The target was a DUF1573 domain-containing protein from Flavobacteriia, possibly a single domain of it: MKKLIRTLLVGCLLVSFSCKKKDENAISNSEMQNEAKPYVESEVGKTKVEFDRLVHNFGKIEQGEVVETTFHIKNVGDNDLYILDAHGSCGCTVPQVEKDVVKPGDSTPINVKFDSNGKKGDLTKTINIRCNTENAIEQVKIKVSIKAK

The starting design was a 94-residue minibinder: DLQRTRRRFLRQFAEAQAVAEEIIRRIDRGESFRRELRRLIRILERMRRTLRRFLRELRRDPDYNSEEKIVMRIALKRYLFTAIILIKKLRALQ

The two are predicted to dock like this:
Amino acid sequence: MKKLIRTLLVGCLLVSFSCKKKDENAISNSEMQNEAKPYVESEVGKTKVEFDRLVHNFGKIEQGEVVETTFHIKNVGDNDLYILDAHGSCGCTVPQVEKDVVKPGDSTPINVKFDSNGKKGDLTKTINIRCNTENAIEQVKIKVSIKAK
Amino acid sequence: DLQRTRRRFLRQFAEAQAVAEEIIRRIDRGESFRRELRRLIRILERMRRTLRRFLRELRRDPDYNSEEKIVMRIALKRYLFTAIILIKKLRALQ
């Protein structure tokens, strides 16, 4: 018990015991990045996911339209699904995930908006979902045919 | 605002680290640490709420898909998941 509590606190909160005292006014975004790494990835089991579909085809749209669709990611494994991030392959593609943690058997929607302004032709855009599966990054895609105005 | 939420998170994280260090010192001395453990859990619960607010505020950022913002959200999510898991495990050990 006492050894377990010590190990949890060191691993989760106390990465280095010999650190120099830090000025709390000097903490930056990069320092936050560096401090966040170790516990979650070493302590969570991997799980498996299924999507309702891997590709959504918007078909033909006119340039300037904003279109959106919703994918569903289902946790089909035995461990909780932790979704660290979802992002599009370009600024024109913006995903939004409703839940951070998805229990075994549950699903969460991933809403994706695509802005066709300044784009033309046949495009395929990727949505990357960083999570605790074997692949670490799961992908879904949107396809669109954009008619120039 | 985003800067206020950032400062609140950093303060809560530093407070959590300080209490965790005190718990370790008490373990090493053979002293009771039940009160300090309850305090740490409360700090982590507050930190979890602050982190969720921080992530909501970043959701509105026009540079959402920039590399800087992706990296920042991943870092905040790691803190959030650490808090969630640690709260659960520490409650089970009370």

The site had two parts. One was helical, and included the target's greasy N-terminal residues I5, L8, L9, C12, L13 and L14, together with M32, A36 and V40. The other consisted of strands and loops from Y82 to V101, where hydrophobic side chains lay among backbone groups and the acids D85 and D100. The binder's first helix lay mainly against the helical part, its third helix spanned both, and the loop before the third helix reached the target's backbone around A86 to T93.

Every structure and effect described here came from computer prediction, and none was confirmed by experiment. Each trial was made on, and compared with, the best design so far, called the template.

## Trial 1: T82F

T82F, in the binder's third helix, was predicted to leave binding about the same. The threonine had touched the target's C12, and the larger phenylalanine reached L13 and Y39 as well. However, the binder's first helix lost contacts with target I27 and M32, which may have offset the gain. The starting design remained the template.

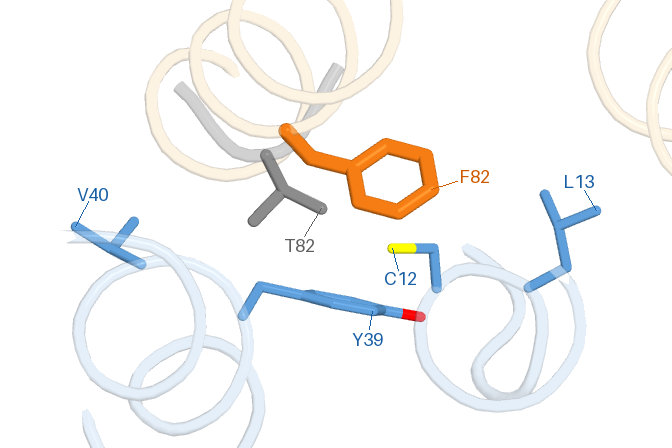
T82F is shown with the old side chain in gray, the new one in orange, and target residues C12, L13, Y39 and V40 in blue. The close-ups each come from a single predicted structure, whose polar contacts are dashed; the discussion ignores those that don't recur across predictions.

## Trial 2: Y79I

Y79I, also in the third helix, was predicted to strengthen binding. The tyrosine had lain against target M32, E35 and A36 and formed a hydrogen bond to the backbone of M32. The isoleucine touched target V15 instead, and the pose shifted. The binder's first helix loosened its hold on target I27 and M32, while binder F13, Q17 and I23 gained contacts with target C12, L9 and I5, respectively. A smaller hydrophobic side chain may have let the binder settle better against the target's N-terminal helix. This variant became the template.

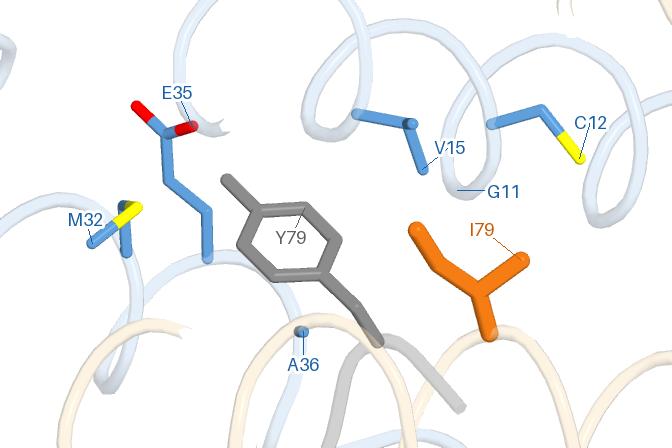
Y79I is shown with target residues G11, C12, V15, M32, E35 and A36.

## Trial 3: F13Y, K77R and T82F

Together, F13Y, K77R and T82F were predicted to strengthen binding. In the binder's first helix, Y13 kept the phenylalanine's contact with target C12, lost that with L13, and added a hydrogen bond to the backbone of L9. In the third helix, K77 had formed a salt bridge with target D100. R77 paired with both D85 and D100, as arginine's broad charged group allows, and its backbone hydrogen bond went to target L84 instead of I83. F82 extended the threonine's contact with target Y39 to T7 and L8.

No substitution could be credited individually, and T82F alone had been neutral on the earlier template. All three were carried forward.

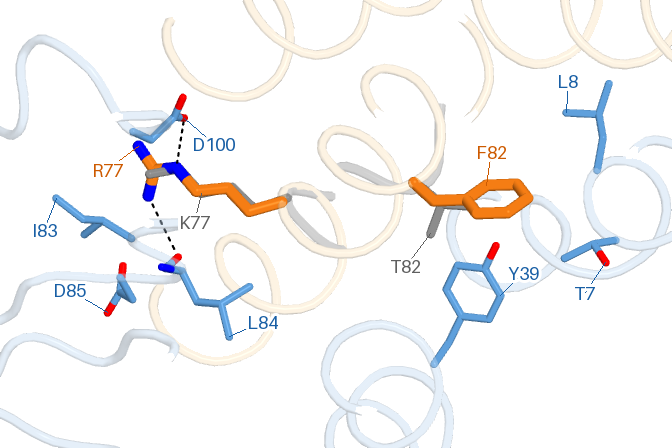
K77R and T82F are shown with target residues T7, L8, Y39, I83, L84, D85 and D100.

## Trial 4: Y64N, E68R and F82Y

The combination of Y64N, E68R and F82Y was predicted to weaken binding greatly. In the template, the binder's loop residue Y64 had hydrogen-bonded to the backbone of target K20, E68 had paired with target K22, and F82 had rested on target T7, L8 and Y39. The variant could not be placed reliably, so its contacts were unknown. Reversing a charge beside a lysine was a plausible cause, but shortening residue 64 or adding a hydroxyl at 82 could also have contributed. The template was kept.

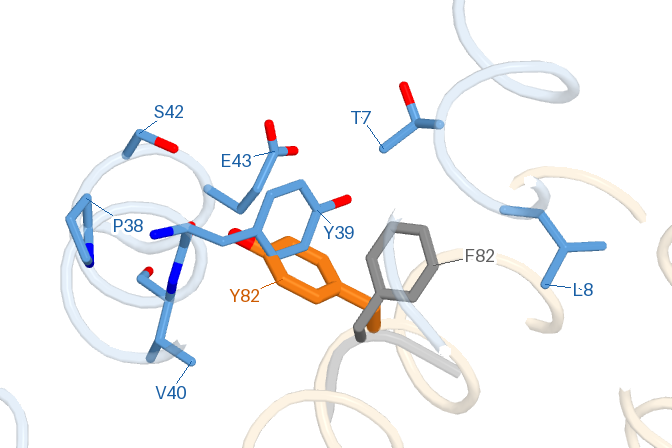
F82Y is shown with the variant laid onto the earlier design's pose, near target T7, L8, Y39, V40 and E43.

## Trial 5: R78Y

Predicted binding strengthened with R78Y, in the binder's third helix. The arginine had hydrogen-bonded to the backbone of target A36 and K37, but it also sat near the like charge of target R130. The tyrosine kept the contacts with K37, V40 and L84 and formed a hydrogen bond to E41. It probably suited this spot by covering nonpolar surface and offering a polar tip without the repulsion.

The pose shifted again, bringing binder F9 and Y13 against target M32 and drawing the start of the first helix away from target C19. R78Y joined the template.

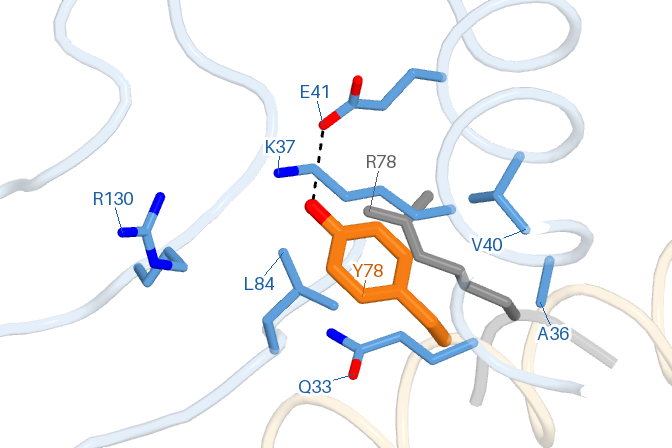
R78Y is shown with target residues Q33, A36, K37, V40, E41, L84 and R130.

## Trial 6: A75T

A75T made no appreciable difference to predicted binding. Both side chains touched target S28 and Q33 from the binder's third helix, and the threonine added a hydrogen bond to Q33. Meanwhile, binder Q17 and E21 lost contact with target L14. An added hydrogen bond may yield little when its partners could otherwise bond to water. The substitution was not retained.

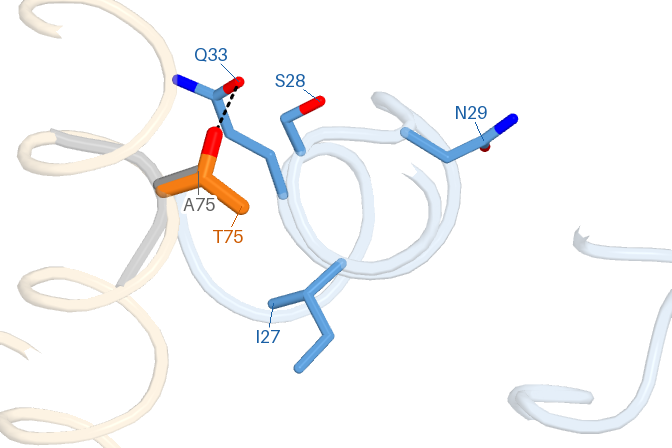
A75T is shown with target residues I27, S28, N29 and Q33.

## Trial 7: L93A

With L93A, near the binder's C-terminus, predicted binding was essentially unchanged. The leucine had touched target L4 and I5, whereas the alanine reached only I5, and binder L90 also lost contact with target L8. This edge of the interface apparently contributed little. The template kept L93.

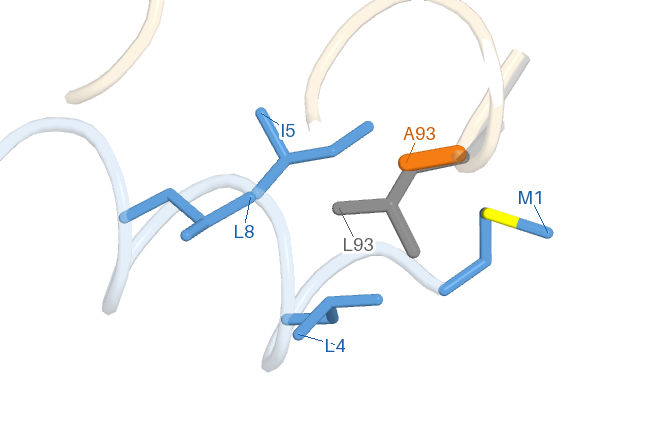
L93A is shown with target residues M1, L4, I5 and L8.

## Trial 8: Q17R

Q17R, in the binder's first helix, was predicted to have little effect on binding. Like the glutamine, the arginine lay against target L14 and hydrogen-bonded to the backbone of L13. Either long polar side chain could evidently fill this role, and the new charge found no acidic partner. Q17 stayed in the template.

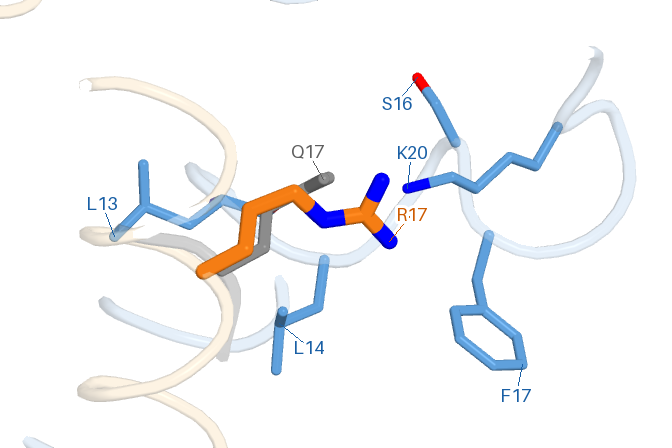
Q17R is shown with target residues L13, L14, S16, F17 and K20.

## Trial 9: E21Q, I27V and L86D

E21Q, I27V and L86D together were predicted to weaken binding sharply. In a shifted pose, binder residue 21 left target L14 and only grazed L9, while residue 27 exchanged target I5 and R6 for K2. Binder L86 had nestled among target L8, C12 and L13. The aspartate kept only L8 of these and hydrogen-bonded to Y39.

Placing a charge in a greasy patch is usually costly because it must shed water, so L86D was the likeliest cause, although it was not tested alone. None of the substitutions was kept.

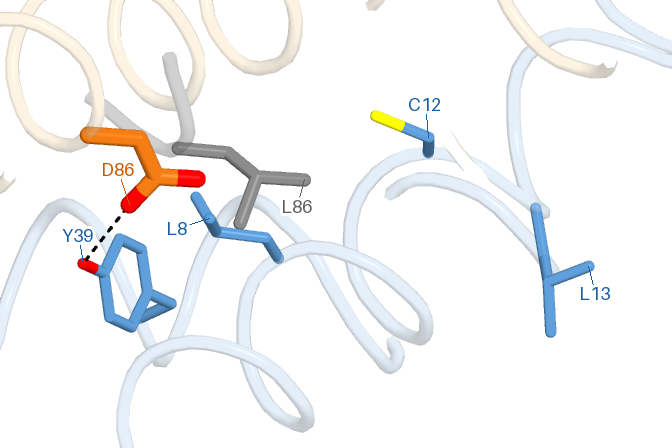
L86D is shown with target residues L8, C12, L13 and Y39.

## Trial 10: S32D

S32D left predicted binding much as it was. This position lay in the loop after the binder's first helix, and neither serine nor aspartate made a lasting contact with the target. The added charge was presumably left in water. The template was unchanged.

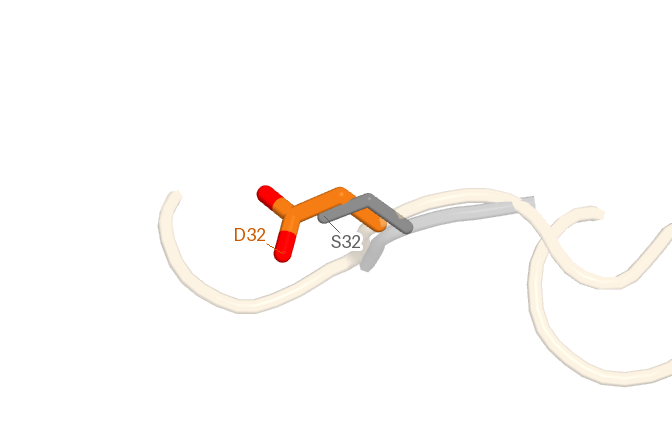
S32D is shown alone, with no target residue close enough to be drawn.

## Trial 11: F82L

F82L was predicted neither to strengthen nor to weaken binding appreciably. The phenylalanine now touched target C12, A36 and Y39, and the leucine retained only Y39. As in the first trial, broader contact at binder position 82 brought no clear benefit, suggesting that an aromatic ring was optional there. F82 remained in the template.

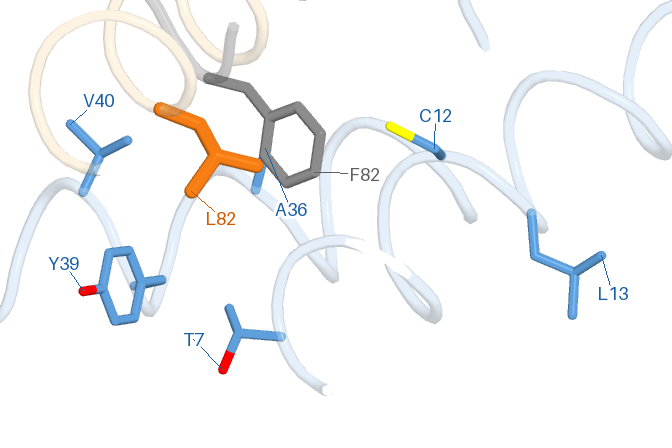
F82L is shown with target residues T7, C12, L13, A36, Y39 and V40.

## Trial 12: R77L

A large weakening of binding was predicted for R77L. The leucine still touched target L84 and D100, but it could form neither the arginine's salt bridge with D100 nor its hydrogen bond to the backbone of L84. Binder Y64 also lost contacts with target A86 and P95. Since both lysine and arginine had made such polar bonds, this position appeared to need a positive hydrogen-bond donor. R77 was retained.

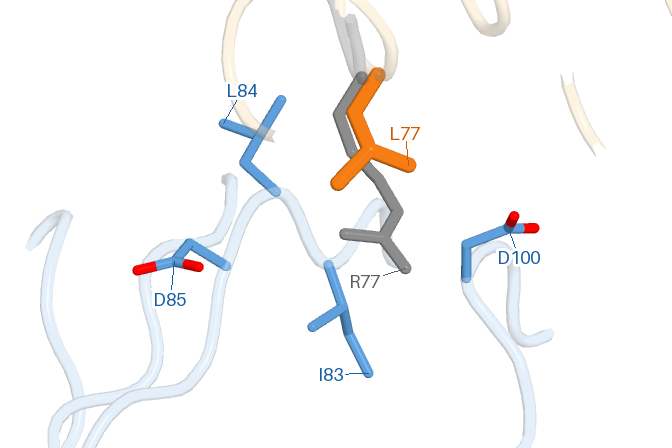
R77L is shown with target residues I83, L84, D85 and D100.

## Trial 13: N65S

N65S, in the loop before the binder's third helix, was predicted to weaken binding severely. The asparagine had hydrogen-bonded to the backbone of target G88, C90 and T93, whereas the serine made no persistent contact. Neighboring binder Y64 also lost its hydrogen bonds to the backbone of target A86 and P95. Asparagine's amide can both donate and accept hydrogen bonds, and the shorter serine probably could not bridge the same groups to hold the loop in place. The template kept N65.

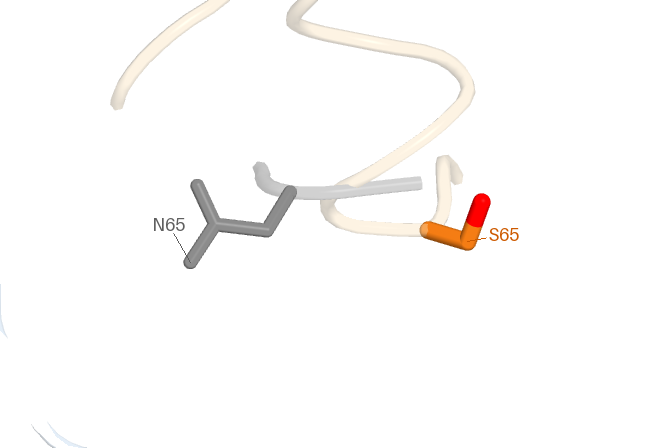
N65S is shown with the old binder laid onto the new pose and no target residue close enough to be drawn.

## Trial 14: I27W, R59S and F81K

Combining I27W, R59S and F81K was predicted to weaken binding greatly. The pose shifted, with binder residue 27 moving from target I5 and R6 to M1 and K2, and the shortened residue 59 scarcely reaching target Q96. Binder F81 had occupied a largely hydrophobic pocket formed by target V40, Y82, I83, L84, D100 and V101. The lysine lay against only V40, V44 and Y82, hydrogen-bonding to the last. Losing the ring from this pocket could have explained the result, but the other substitutions might have shared the blame. The variant was discarded.

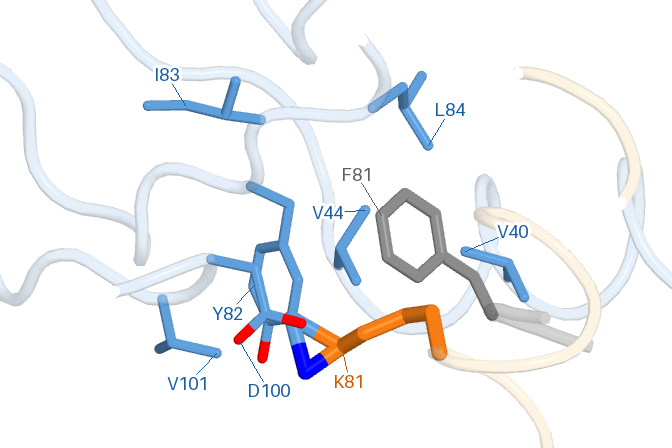
F81K is shown with target residues V40, V44, Y82, I83, L84, D100 and V101.

## Trial 15: F81H

On its own, F81H was predicted to weaken binding markedly. The histidine stayed in the pocket and hydrogen-bonded to the backbone of target I83, but lost contact with V101. Nearby, binder R77 lost its hydrogen bond to the backbone of target L84. A smaller, more polar ring seemed a poor replacement for phenylalanine here, consistent with the lysine variant. F81 stayed in the template.

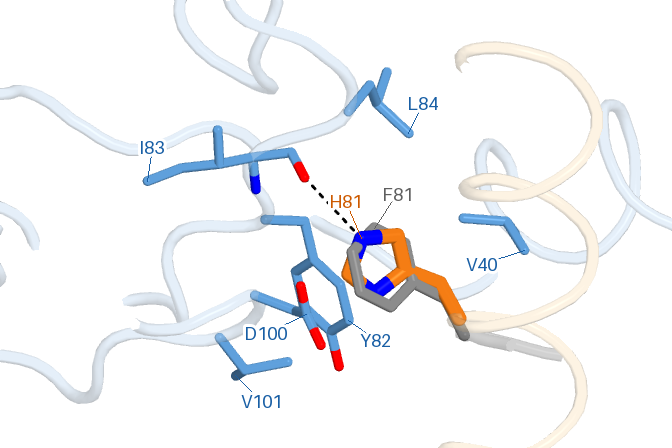
F81H is shown with target residues V40, Y82, I83, L84, D100 and V101.

## Trial 16: I74K, R77V and I79L

I74K, R77V and I79L together were predicted to weaken binding drastically, and no reliable pose emerged. In the template's third helix, I74 had touched target D85 and R130, R77 had paired with target D100, and I79 had touched target M32. Valine at 77 could not supply the salt bridge, echoing R77L, and lysine at 74 might have been repelled by R130. Their separate effects, and that of I79L, remained unknown. The template was kept.

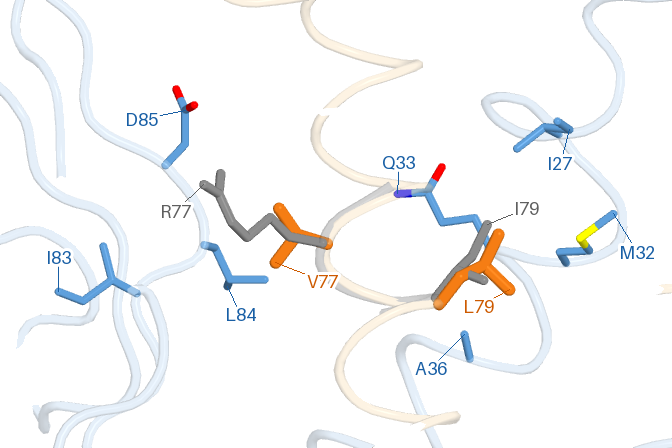
R77V and I79L are shown with the variant laid onto the earlier design's pose, near target I27, M32, Q33, A36, I83, L84 and D85.

## The final design

The best design overall was the template from trial 5, carrying F13Y, K77R, R78Y, Y79I and T82F: DLQRTRRRFLRQYAEAQAVAEEIIRRIDRGESFRRELRRLIRILERMRRTLRRFLRELRRDPDYNSEEKIVMRIALRYILFFAIILIKKLRALQ

It was predicted to bind far more strongly than the starting design, and its interface was modelled with confidence.

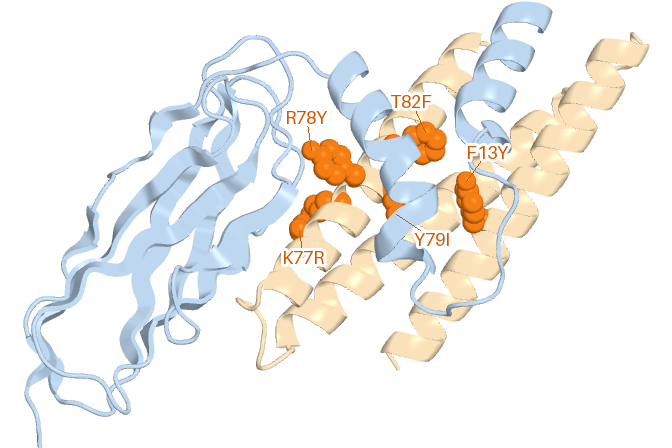
The whole final complex is shown with the target in pale blue, the binder in pale orange, and side chains that differ from the start as orange spheres.

The predictions favored a binder anchored to the target's strands and loops by N65, R77 and F81. Position 65 called for an amide able to reach the target's backbone, position 77 for a long positive side chain beside target D100, and position 81 for a large nonpolar ring in the pocket around target V40, L84 and V101. Against the target's helices, they favored tyrosine over arginine at binder position 78 and isoleucine over tyrosine at 79. A hydrophobic residue at 86 also seemed preferable, though that evidence came from a combined trial.

Binder positions 17, 32, 75, 82 and 93 tolerated the single substitutions tried, without predicted gain. The changes to avoid were shortening N65, removing the charge at 77, and putting polar or charged groups into the hydrophobic sites at 81 and, probably, 86.